Tuning a nanobody against a phosphoglycerate mutase-like protein

The surface covered by this nanobody was a largely helical patch, edged by loops, on a phosphoglycerate mutase-like protein from Agaricales, an order of mushroom-forming fungi. It mixed exposed hydrophobic side chains with polar and charged ones. All structures and binding effects below came from model predictions, and experiments might show something different.

Target sequence: MIQTLYIARHGFRSSWTNGDRSDRNDSLSELGLKQAQDLATYLASLAEDKKPTAIFSSPFHRCLQTSQFTSIALDVPIYVDHWISEWYSDLTASKAIKQPEPPSADILRVDFPEIDADAWSSLWYPPSTGENVSQITERMSTFLSRFIPKVESTLSPAKHERILLVTHAAPVIALVRNLLHGTESRVKPGCCSISEFERNLNSESEESGWVPIRIGDCAHVSGDIREWGFEDYY

Starting nanobody: QVQLVESGGGLVRTGGSLRLSCAASGSTFSLLKYKWYRQAPGLQREWIATIGRRRNRVYASSVEGRFTGSRENEETVYLYLNNLEPEDTAVYYCEVFDFPTFKAYWGQGTQVTVSS

Residues are numbered sequentially along each chain, without an antibody numbering scheme. In the starting model, the binder's CDR1 placed L32 against target I72, and K33 and K35 against target D111. CDR2 reached from target I72 and D75 across to R109, V110 and P113, with framework residue W47 also resting on V110. From CDR3, F99 lay against target Q37 and F69, and F102 against target L33. Each mutant was built on the best design at that point, the current lead, and compared with it.

1. In terms of predicted binding, V58L was a large step backward from the current lead, which was still the starting design. The binder's V58, in CDR2, had nestled against target R109 and P113. With leucine there, the model could not place the nanobody with confidence, so there were no new contacts to inspect. Leucine is just as hydrophobic but reaches farther and branches later, which suggested that this spot was particular about shape.

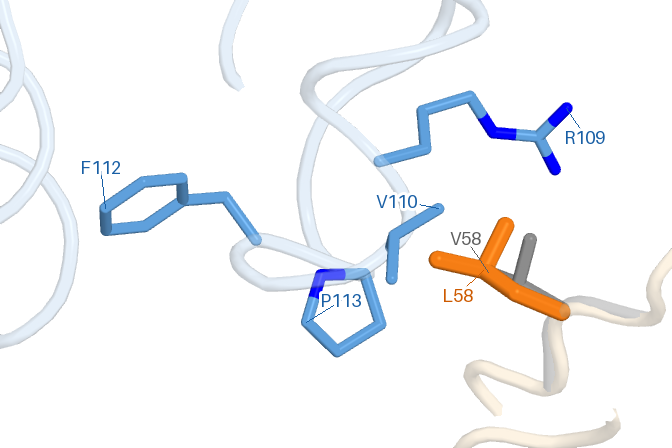
V58L laid onto the earlier design's pose near target R109, V110, F112 and P113, with the old side chain in gray, the new one in orange and the target's residues in blue. The close-ups each come from a single predicted structure, whose polar contacts are dashed; the text counts only contacts that most of the models share.

2. Let's talk about V58S. It was predicted to hurt binding badly, and it too left no reliable pose. Serine is small and polar, and offers little of the hydrocarbon surface that valine had presented to target R109 and P113. With both a longer and a smaller replacement faring poorly, the likely reading was that valine's compact, nonpolar shape suited the site. V58 stayed.

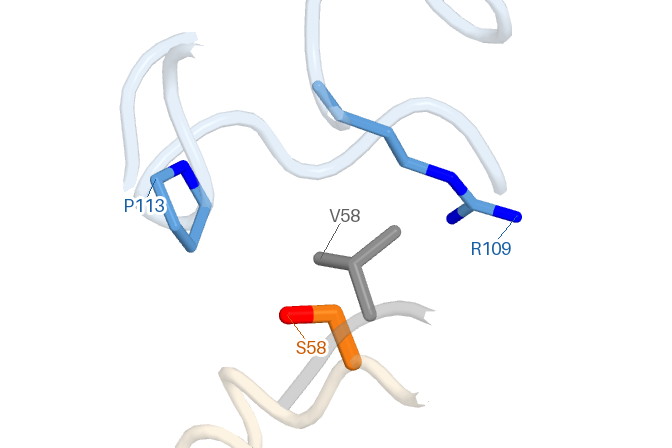
V58S beside target R109 and P113.

3. The R55F mutant's modelled engagement with the target faded sharply. The binder's R55, also in CDR2, had formed a salt bridge with D75 on a target loop, and the mutant had no trustworthy binding arrangement. Phenylalanine cannot pair with a carboxylate, so the loss of that charge partner was the most plausible cause. The arginine was kept.

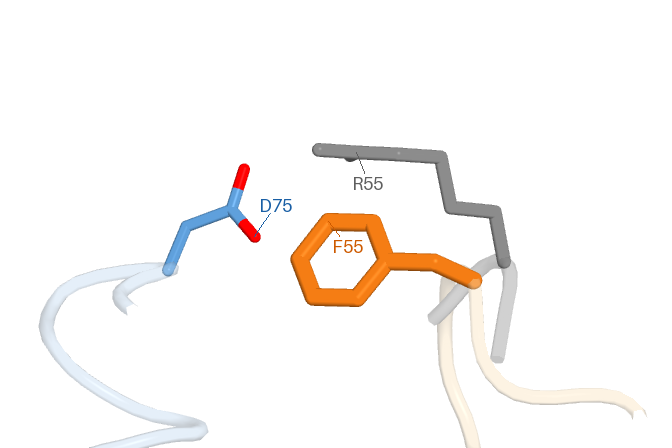
R55F laid onto the earlier design's pose, with target D75.

4. For the R54L mutant, the interface was predicted to bind better. In CDR2, R54 had hydrogen-bonded to the backbone of target I72 and lain against D75, forming a salt bridge with it. Leucine gave up the polar interactions and settled against both I72 and D75, while the binder's F102 picked up target Q65. Perhaps R55 already supplied enough positive charge for D75, leaving position 54 more useful as a nonpolar cover for I72. This mutant became the current lead.

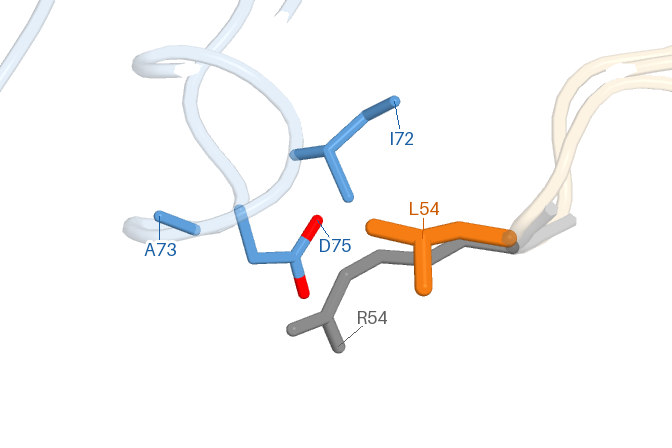
R54L with target I72, A73 and D75.

5. As far as computed binding went, F99L was an improvement over the current lead. This CDR3 position had touched target Q37 and F69, and as leucine it kept F69 and exchanged Q37 for Q68. Elsewhere, the binder's L31 gained target F69, its K33 gained target P113, and its F102 moved from target L33 and Q65 to S27. The smaller side chain may have let CDR1 and CDR3 close around the F69 ring together. F99L was carried forward alongside R54L.

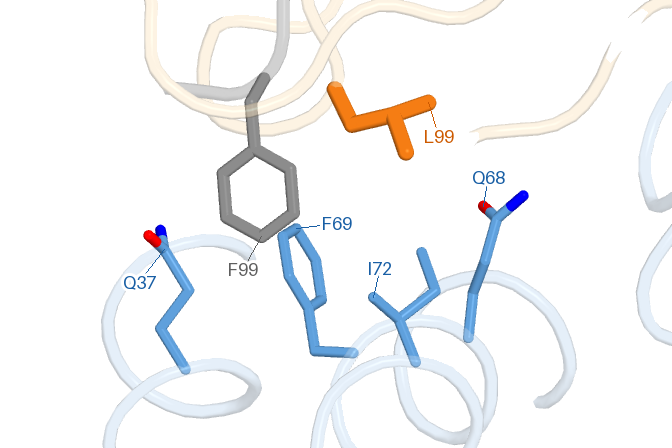
F99L among target Q37, Q68, F69 and I72.

6. Next came L31I, which made no appreciable difference to predicted binding. The binder's L31, in CDR1, had leaned on target F69, whereas isoleucine held no lasting contact with the target. The binder's K33 also slipped off target P113, and its L99 off target Q68. That these losses cost so little suggested they were not essential to the interface. With nothing gained, the current lead kept L31.

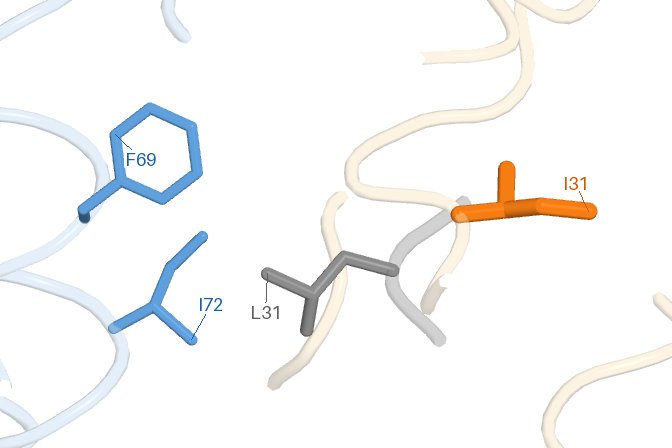
L31I near target F69 and I72.

7. With P100S, engagement with the target likely weakened, according to the model. The binder's P100, in CDR3, had only grazed target L33, Q37 and F69, and serine made no persistent contact. The binder's N56 gained target E114, and its F102 gained target E30 and L33, but the L31–F69, K33–P113 and L99–Q68 pairings (binder residue first) disappeared. Those same pairings had been lost harmlessly with L31I, so they did not explain the drop by themselves. Proline restricts the backbone and may have been holding CDR3 in a useful shape. It was retained.

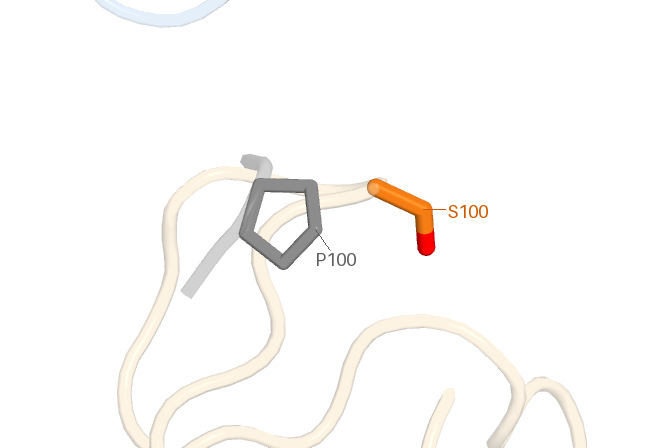
P100S, with the old binder laid onto the new pose and no target residue close enough to be drawn.

8. For the K35Y mutant, the interface was expected to bind far worse. K35, at the end of the binder's CDR1, had formed a salt bridge with target D111, and with tyrosine the model found no convincing way to dock the nanobody. The mutation removed a positive charge facing an aspartate and put a bulky, rigid ring in place of a flexible chain. Either could have been responsible, and K35 stayed.

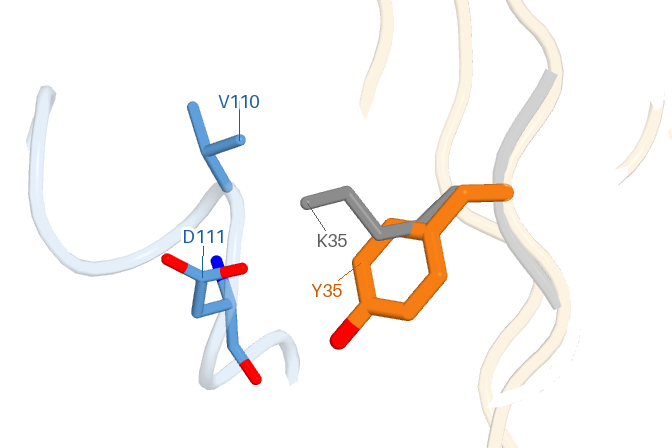
K35Y laid onto the earlier design's pose, next to target V110 and D111.

9. In predicted binding, N56R fell a long way behind the current lead. By this stage the binder's N56, in CDR2, both rested on target P113 and hydrogen-bonded to its backbone. The arginine mutant yielded no dependable pose. Arginine can donate hydrogen bonds too, but it is much longer than asparagine and probably could not make this one at such close range. The mutation was dropped.

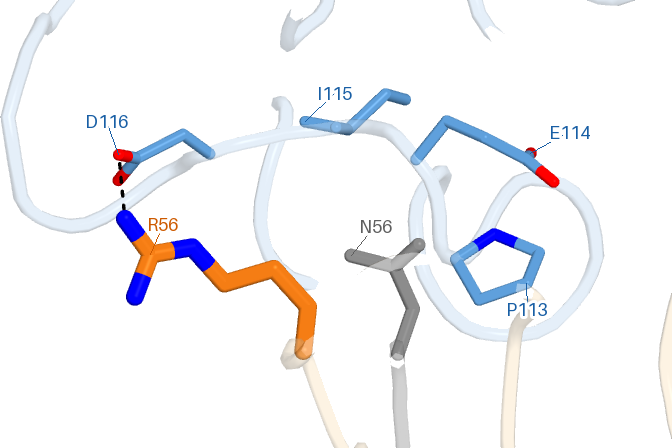
N56R alongside target P113, E114, I115 and D116.

10. Now consider L54F. It was computed to do serious harm to binding. The binder's L54 had fitted against target I72 and D75, while the phenylalanine mutant could not be positioned with any certainty. Leucine had beaten arginine here, but hydrophobicity alone was apparently not the reason. A broad, rigid ring may not fit where leucine, and less favorably the flexible arginine, could lie. L54 remained.

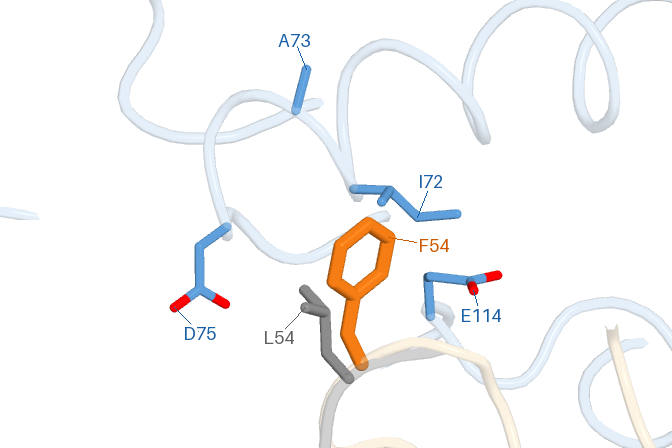
L54F laid onto the earlier design's pose, with target I72, A73, D75 and E114.

11. The L99Y mutant's predicted hold on the target loosened. Tyrosine kept the contacts that the binder's L99 had made with target Q68 and F69, and it added I72 and a hydrogen bond to E114. However, the binder's L31 lost target F69, and its L54 lost target I72. The ring seemed to win its own contacts at the expense of its neighbors. Leucine had now outperformed both phenylalanine and tyrosine here, consistent with limited room, and it stayed in the current lead.

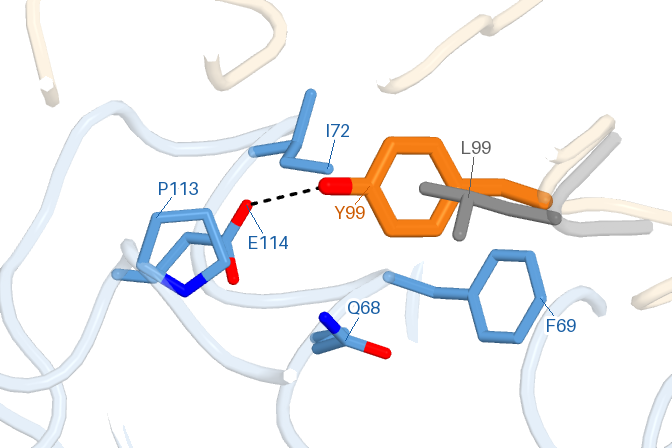
L99Y among target Q68, F69, I72, P113 and E114.

12. With N56V, the modelled interface bound much worse, and no credible pose emerged. Valine is close to asparagine in size, but its side chain cannot make the hydrogen bond that the binder's N56 had formed with the backbone of target P113. Taken with N56R, this suggested that the position needed both a short reach and a polar group. N56 was left in place.

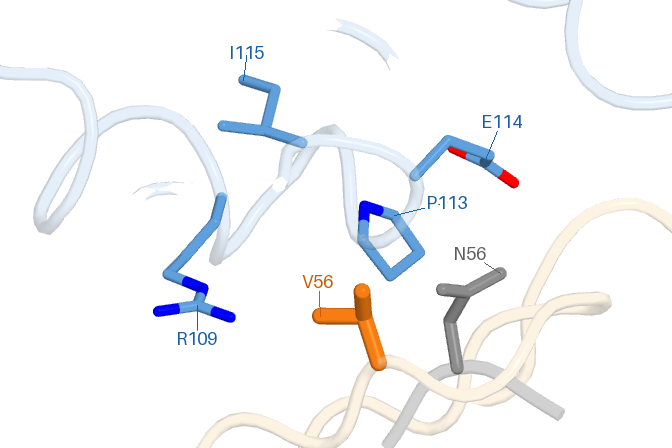
N56V near target R109, P113, E114 and I115.

13. In terms of predicted binding, K33R was a step up from the current lead. The binder's K33, in CDR1, had hydrogen-bonded to the backbone of target D111 and touched P113. Arginine preserved both interactions, and also lay against D111 and formed a salt bridge with it. The binder's T50 gained packing against target V110, and its F102 regained target Q65. The broad guanidinium group probably let arginine engage the aspartate's backbone and side chain at once. K33R joined R54L and F99L in the current lead.

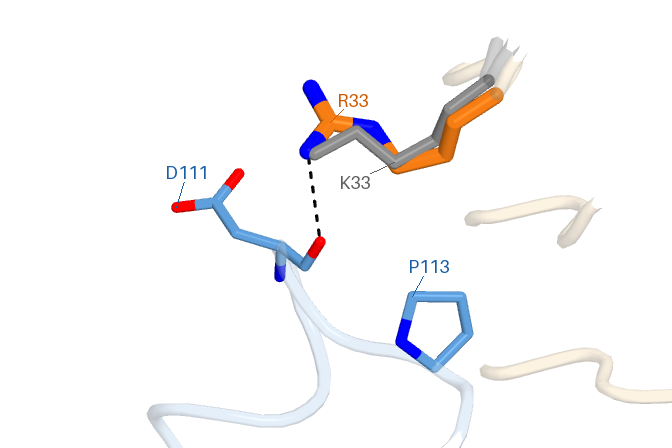
K33R with target D111 and P113.

14. Back to K35Y, this time with R33 present. It was predicted to damage binding severely, as before, and the nanobody again had no well-defined placement. The binder's K35 had still been paired with target D111, and the added salt bridge from R33 did not make it replaceable by tyrosine. Lost charge and added bulk both remained possible explanations, and the lysine was kept.

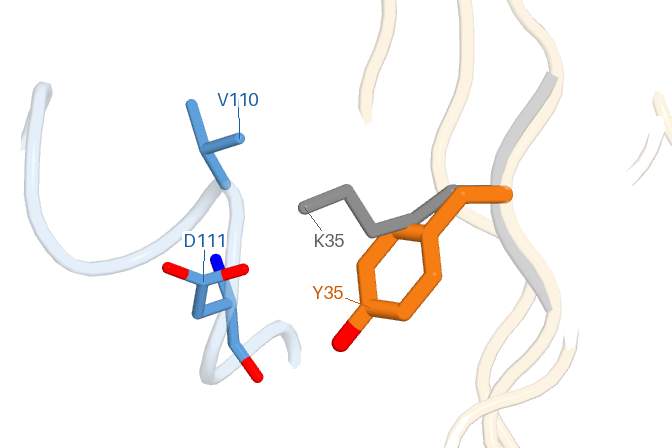
K35Y laid onto the pose of the earlier design carrying R33, beside target V110 and D111.

15. The F102G mutant's engagement with the target likely strengthened, going by the prediction. The binder's F102, in CDR3, had been resting on target S27 and Q65, whereas glycine merely brushed target L33. The contacts did not account for the gain. The ring had switched partners from one model to another, so it may never have had a good seat, and glycine may have let the loop relax. F102G was carried forward.

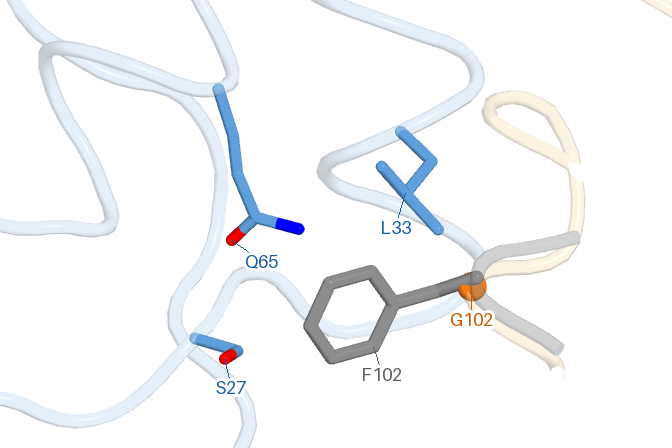
F102G with target S27, L33 and Q65.

The best design overall combined K33R, R54L, F99L and F102G. It was predicted to bind far better than the starting nanobody, and its interface was modelled with confidence.

Final nanobody: QVQLVESGGGLVRTGGSLRLSCAASGSTFSLLRYKWYRQAPGLQREWIATIGRLRNRVYASSVEGRFTGSRENEETVYLYLNNLEPEDTAVYYCEVFDLPTGKAYWGQGTQVTVSS

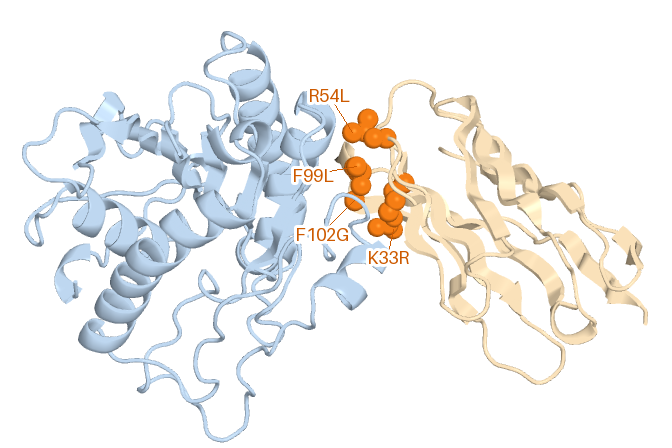
The whole final complex, with the target in pale blue, the binder in pale orange and the side chains that differ from the start as orange spheres.

For this target, the predictions favored positive charge opposite the aspartates: the binder's R33 and K35 at target D111, and its R55 at target D75. Around target R109, V110 and P113, they favored a compact valine at binder position 58 and a short hydrogen-bonding asparagine at 56, accompanied by W47 and T50, which were never varied. Over target F69 and I72, they preferred medium-sized aliphatic side chains, with leucine at binder positions 99 and 54, while position 31 accepted leucine or isoleucine. In CDR3, proline was preferred at 100 and glycine at 102. The changes to avoid, by these predictions, were aromatic rings at binder positions 35, 54, 55 and 99, departures from the size or polarity of N56 and V58, and trading away P100.